User: A tryptophan just ahead of a pair of cysteines marks the site on this target, a thiol-disulfide isomerase/thioredoxin from Paenibacillus.

Target: MNRIDNQQQFQDEIAQDKYTIMKFDATWCPDCKNLDRFIGDIVSEHKDKSFFAVDSEQFDTLAEKYDVRGIPSLLVFRNGQKLDHLHSKFAKTPTQIREYLNKLAVSSAGK

Starting minibinder, 64 residues: NNLSPEELKDAEELSEIFDLIVYARRKFKKYLRNGRNEKDLKEVIRLLRRIMEKYRRFRRRKQQ

Predicted starting complex, target first:
């Protein structure tokens, strides 16, 4: 999963006319390390979406702006707007992440 | 390696406390950045109190 390197990159990626998933994390976060062990396979299942990791400590102003309260959190963007937020409590297992992302694909397809 | 129901509950409660610590740390950094105003400090204190409340509940459950 590619990482956000700077503020402008974050803004450019969320502006795309496709679902962009921003995973807020931190290098010392145990739950984030556990997620990293399985998230790659799930990402490969969703090629219609863009995925980026965002260091919540480096980008604390973004974490504040988008009300990230726990990590890891998945935030969904499209056309410059935050559309949804998977809170850290619900972002712990492969099943939770797969079900969430599959729900987004169905909603997108049904519009 | 499967965790027992108790170990899973411990992990969930500790994860919630961990998330609050992360959030409190970010609010403290905001306090320092924004001129150390009273409003931002009150938010940090509120989060610390919530962390302590959850810790006390965790401790009571483990001591039972």
């Amino acid at each position: 999963m590619n990482r956000i390197d700077n503020q402008q990159q974050f803004q450019d990626e969320i502006a795309q006319d496709k679902y962009t998933i921003m995973k807020f994390d931190a290098t010392w976060c145990p739950d984030c390390k556990n997620l990293d062990r399985f998230i790659g396979d799930i990402v490969s299942e969703h090629k219609d979406k863009s995925f980026f990791a965002v260091d919540s400590e480096q980008f604390d102003t973004l974490a504040e702006k988008y009300d990230v309260r726990g990590i890891p959190s998945l935030l969904v963007f499209r056309n410059g707007q935050k559309l949804d937020h998977l809170h850290s409590k619900f972002a712990k297992t492969p099943t939770q992440i797969r079900e969430y992302l599959n729900k987004l694909a169905v909603s997108s397809a049904g519009k | 390696n499967n965790l027992s129901p108790e170990e899973l509950k411990d992990a969930e409660e500790l994860s919630e406390i961990f998330d609050l610590i992360v959030y409190a740390r970010r609010k403290f950094k905001k306090y320092l950045r924004n001129g150390r105003n009273e409003k931002d400090l009150k938010e940090v204190i509120r989060l610390l109190r919530r962390i302590m409340e959850k810790y006390r509940r965790f401790r009571r459950r483990k001591q039972q």

Model: Every structure here, like every gain, loss or tie, is computed rather than measured. Each trial alters the working design, meaning the best one so far.

User: Could S15E boost the binder's affinity?

Model: No, it is predicted to reduce binding. Position 15 lies in the binder's first helix, but neither version docks reliably, so contacts cannot explain the loss.

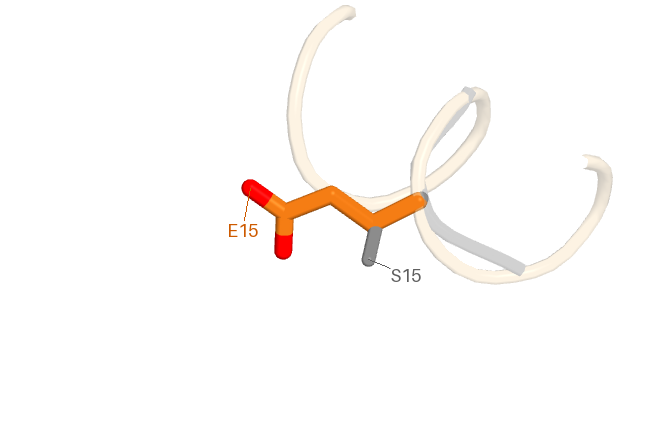
S15E, with the old binder overlaid on the new pose; old side chains are gray, new ones orange and target residues blue, though none is near enough to appear here. These views use one predicted model apiece and draw its polar contacts as dashes; the text counts only contacts that most of the models share.

User: Might E16K/R25N/K30V be expected to bind more poorly?

Model: Yes, poorer binding is expected. These first-helix replacements leave the binder without a dependable placement, and their effects cannot be separated.

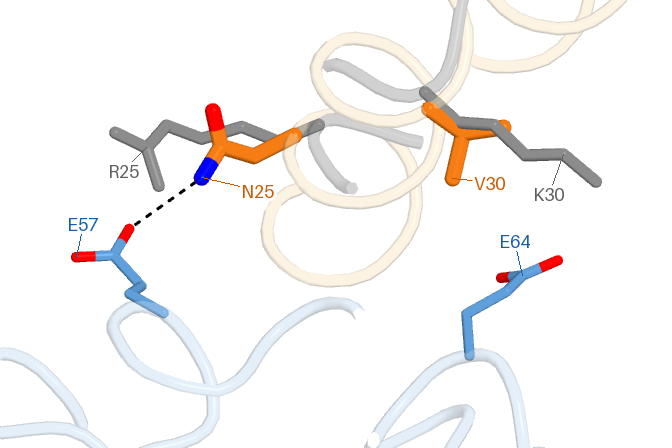
K30V and R25N, with target Glu57 and Glu64.

User: Report the expected outcome of V22D.

Model: Binding is predicted to be impaired. A hydrophobic side chain on the first helix becomes charged, but there is no trustworthy interface to interpret. The starting sequence remains the working design.

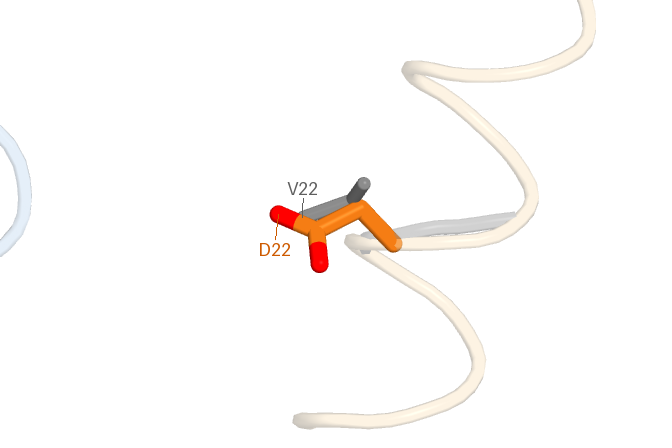
V22D, with the old binder overlaid on the new pose and no target residue in range.

User: What's the verdict on V22F?

Model: Favorable: much stronger predicted binding. The binder now settles into a defined position, with its Phe22 against target Trp28, Ser56, Val68, Arg69, Gly70 and Ile71. The large nonpolar ring probably fills a space among these loops that valine cannot. V22F enters the working design.

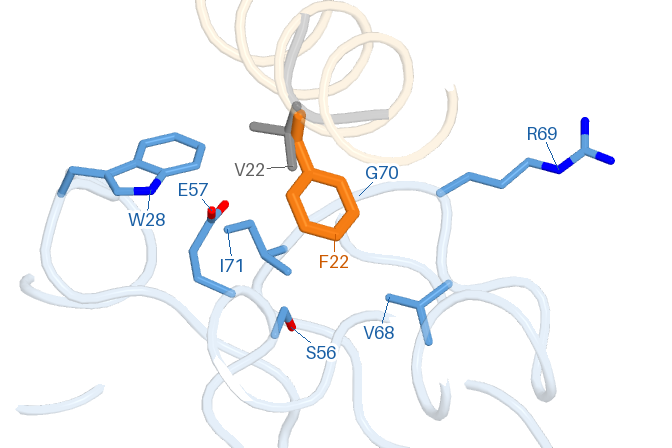
V22F, with target Trp28, Ser56, Glu57 and Val68 through Ile71.

User: Is F22V/K29R/N37S deleterious?

Model: Yes, severely so in the prediction, and docking becomes uncertain again. Binder Lys29 previously paired with target Glu57 and rested on Asp60, while Asn37, in the binder's loop, had no lasting contact. Losing the ring is the likeliest cause, though this trial does not isolate it.

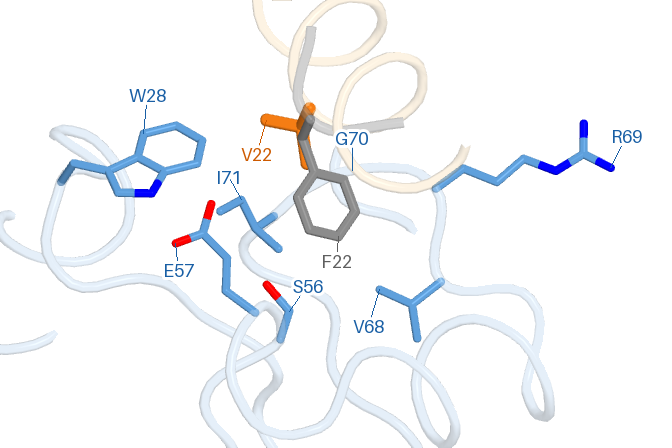
F22V, with target Trp28, Ser56, Glu57 and Val68 through Ile71.

User: Is K30R predicted to improve on the working design?

Model: No, they come out roughly equal. Either side chain at this first-helix position lies against target Glu64 and forms a salt bridge with it, suggesting that either positive group serves. The binder keeps Lys30.

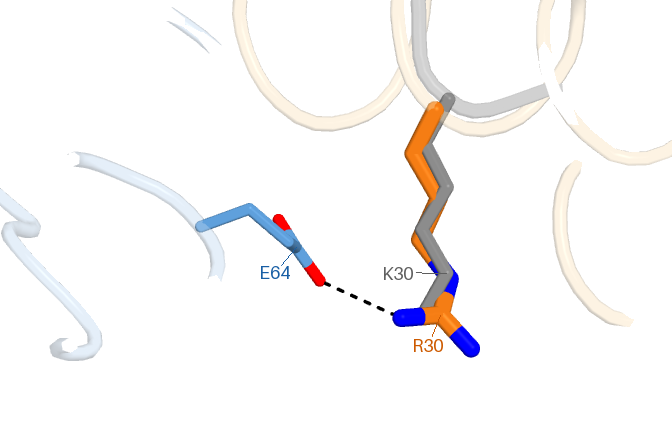
K30R, with target Glu64.

User: Could S15H/Y23D/K29H strengthen binding?

Model: No, predicted binding falls sharply, and no reliable pose remains. Beforehand, binder Ser15 hydrogen-bonds to target Asp31, binder Tyr23 leans on target Arg69, and binder Lys29 pairs with target Glu57. All are disturbed at once, so none takes the blame alone.

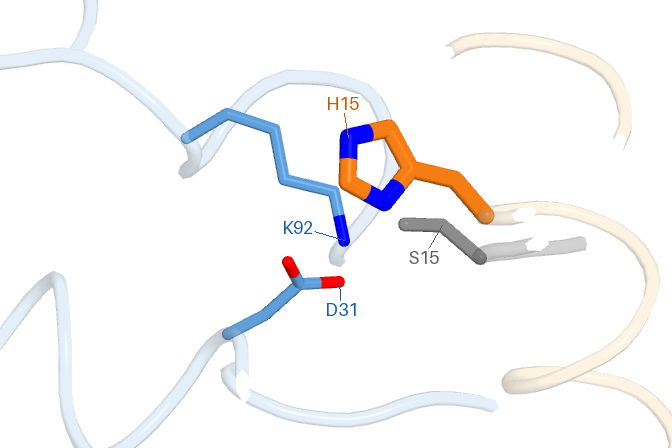
S15H, with target Asp31 and Lys92.

User: Might S15D/Y23E/K27R bind more poorly?

Model: Yes, far poorer binding is expected, with no clear docking. Aspartate at 15 may repel target Asp31, and glutamate at 23 lacks the ring that met target Arg69. K27R retains the charge that paired with target Glu64, so it seems the mildest change. The working design still carries only V22F.

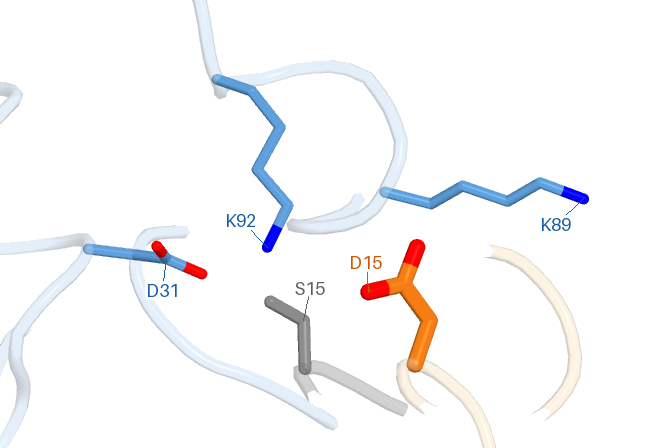
S15D, with target Asp31, Lys89 and Lys92.

User: Report the expected outcome of E12R/R26L/K30R.

Model: Binding is predicted to improve. Binder Arg26 made salt bridges with target Glu64 and Asp67 and hydrogen bonds to the backbone of Ala63 and Val68. Leucine gives these up and simply nestles against target Asp60, Ala63 and Glu64. Binder Arg30 keeps the bridge to target Glu64, while position 12 goes from grazing target Lys89 to no stable contact.

Elsewhere, binder Phe18 gains contact with target Pro30, and binder Arg33 gains a bridge to target Glu64 as binder Lys27 loses its own. Since K30R alone is neutral, leucine's fit or the charge reversal at 12 may be responsible, but neither is isolated. All three replacements carry forward.

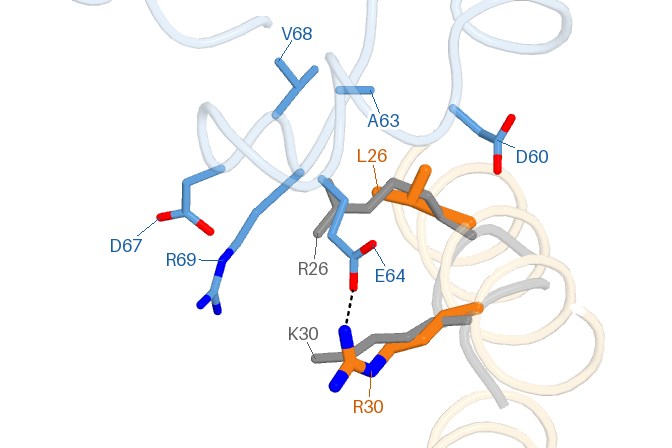
R26L and K30R, with target Asp60, Ala63, Glu64 and Asp67 through Arg69.

User: What's the verdict on R50Q?

Model: Indifferent: no real change in predicted binding. Position 50 sits on the binder's second helix, and neither residue there engages the target consistently. Arginine stays.

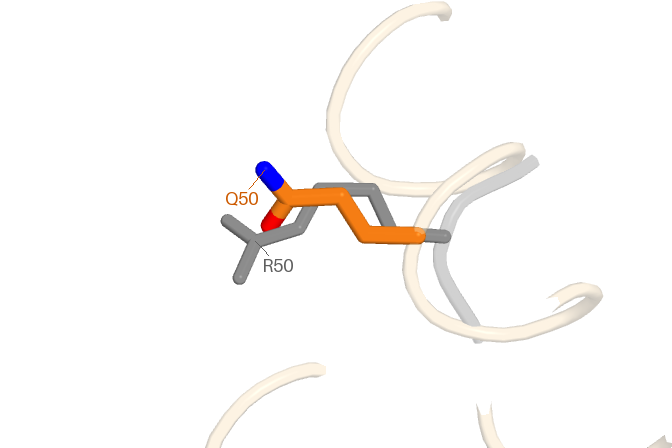
R50Q, with no target residue near enough to draw.

User: Is D19Q/F22W/R30K deleterious?

Model: Yes, a large loss is predicted, and the binder's placement becomes unresolved. Binder Asp19 had lain against target Gly70, hydrogen-bonding to Ser88 and the Ile71 backbone. Neutral glutamine may not reproduce those bonds, and tryptophan may be too bulky for phenylalanine's space. Lysine at 30 has already paired with target Glu64, making it less suspect.

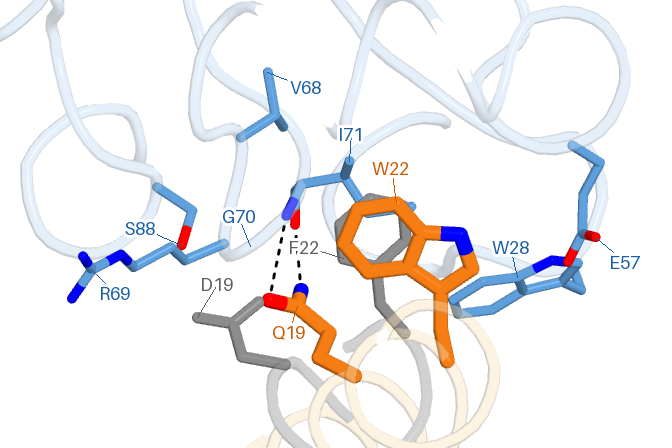
F22W and D19Q, with target Trp28, Glu57, Val68 through Ile71 and Ser88.

User: Is F22Y predicted to be an improvement?

Model: No, it is a predicted step backward. Tyrosine touches the same target residues as phenylalanine, so the contacts do not explain it. Perhaps its hydroxyl sheds water without finding a good hydrogen-bond partner.

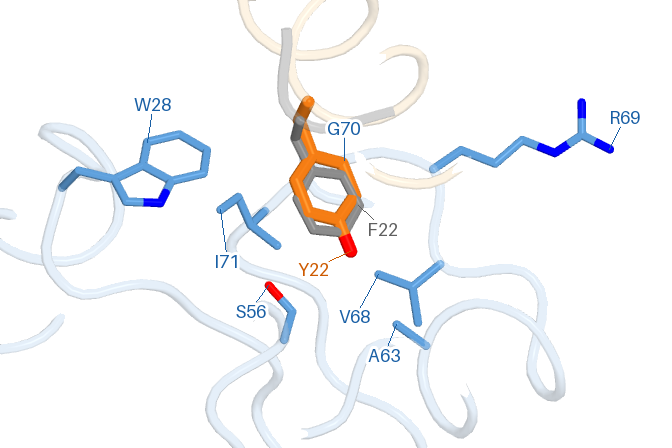
F22Y, with target Trp28, Ser56, Ala63 and Val68 through Ile71.

User: Could D19Q/L26F/R30E boost affinity?

Model: No, computed binding drops steeply, leaving no credible pose. The binder's Asp19 is removed again, a bulkier ring replaces its Leu26 against the target helix, and position 30 turns negative beside target Glu64. Lost hydrogen bonds, crowding and repulsion could each contribute.

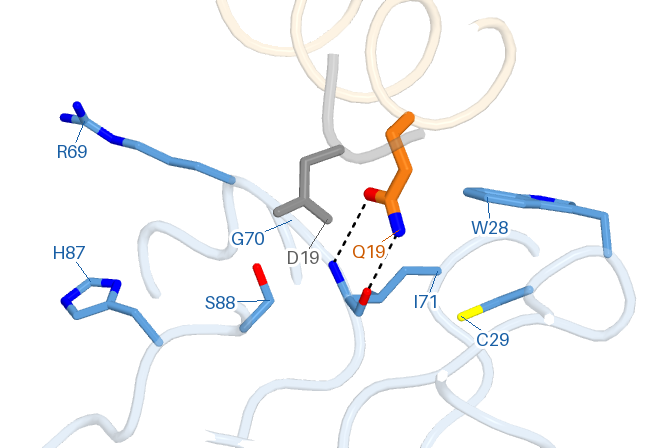
D19Q, with target Trp28, Cys29, Arg69 through Ile71, His87 and Ser88.

User: Might S15N bind more poorly?

Model: Yes, weaker binding is expected. Serine's hydrogen bond to target Asp31 disappears, and asparagine only brushes Asp31 and Lys92 on the target. A small hydroxyl seems better placed to reach that carboxylate than a longer amide.

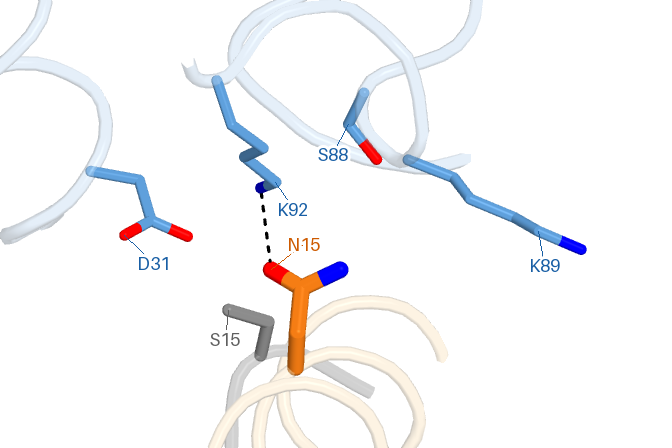
S15N, with target Asp31, Ser88, Lys89 and Lys92.

User: Report the expected outcome of F22D.

Model: Predicted binding is greatly impaired, and the binder no longer docks convincingly. Aspartate removes the ring between target Trp28 and the Val68 to Ile71 loop, substituting a charge that is probably costly to bury.

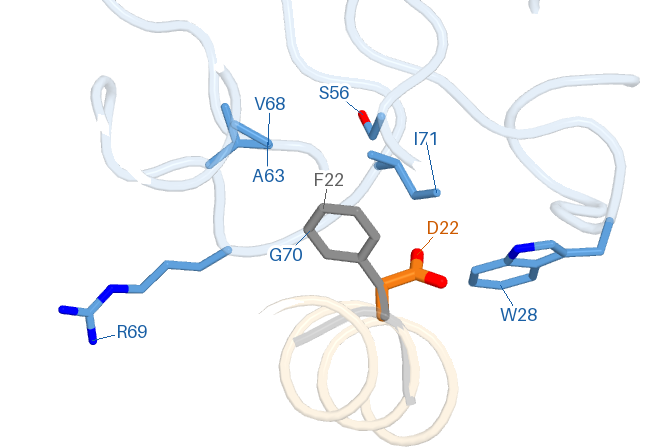
F22D, overlaid on the earlier design's pose, with target Trp28, Ser56, Ala63 and Val68 through Ile71.

User: What's the verdict on R33V?

Model: Unfavorable: weaker predicted binding. Arg33, late in the binder's first helix, bridges to target Asp60 and Glu64 and touches Thr61. Short, uncharged valine holds none of these. Binder Phe18 picks up target Trp28, Cys29 and Ile71, but binder Phe22 loses target Trp28 and binder Lys29 loses its bridge to target Glu57. The arginine may therefore help position the whole helix.

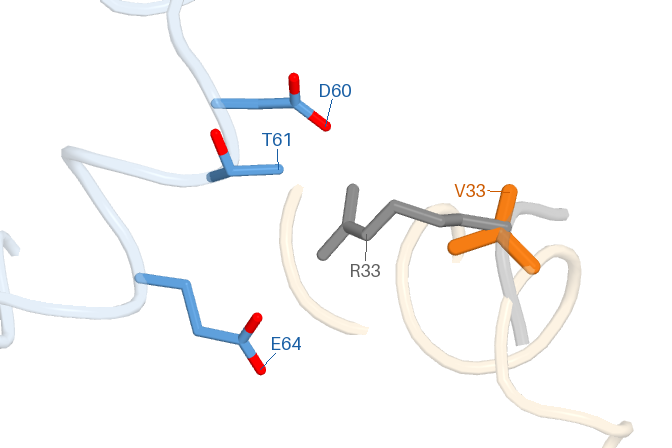
R33V, with target Asp60, Thr61 and Glu64.

User: Is F22V alone deleterious?

Model: Yes, the predicted loss is large. The binder stays docked, but of the ring's target partners, valine reaches only Trp28 and Ile71. Binder Phe18 shifts from target Pro30 to Trp28, binder Arg25 gains packing with target Glu57, and binder Leu26 loses target Glu64. These adjustments apparently cannot make up for the missing ring.

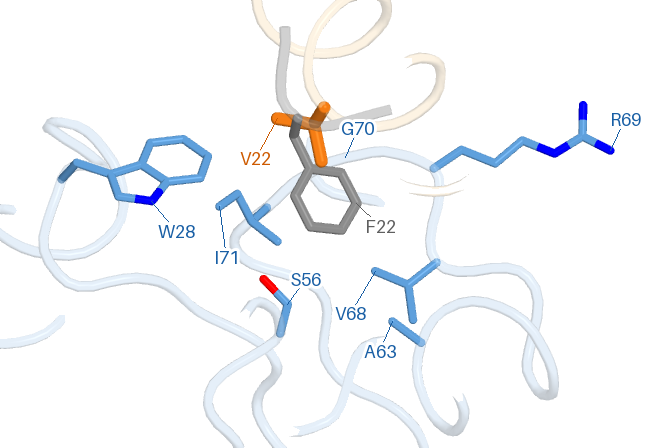
F22V, with target Trp28, Ser56, Ala63 and Val68 through Ile71.

User: Which design comes out best overall?

Model: The one carrying E12R/V22F/R26L/K30R, which has a confidently modelled interface and is predicted to bind far better than the start.

Final design: NNLSPEELKDARELSEIFDLIFYARLKFKRYLRNGRNEKDLKEVIRLLRRIMEKYRRFRRRKQQ

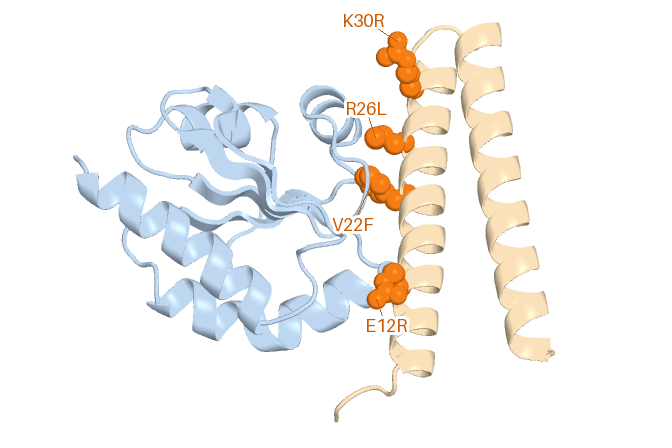
The final complex, with the target pale blue, the binder pale orange and side chains that differ from the start as orange spheres.

User: What does this target want from a binder?

Model: The predictions favor a helix anchored by phenylalanine at 22, between target Trp28 and the Val68 to Ile71 loop. Valine and aspartate there fare far worse, and even tyrosine falls short.

On one side, they favor short hydrogen-bonding residues: binder Ser15 for target Asp31, and binder Asp19 for target Ser88 and the Ile71 backbone, though the case for aspartate rests on combined replacements. Binder Phe18, Tyr23 and Leu26 supply surrounding packing, with their individual contributions untested.

On the other side, they favor long, positive side chains at binder positions 25, 29, 30 and 33, facing target Glu57, Asp60 and Glu64. Arginine at 33 has the most direct support, while 30 accepts lysine or arginine. The predictions argue against altering the central ring, enlarging position 15 or stripping positive charge from beside this acidic patch.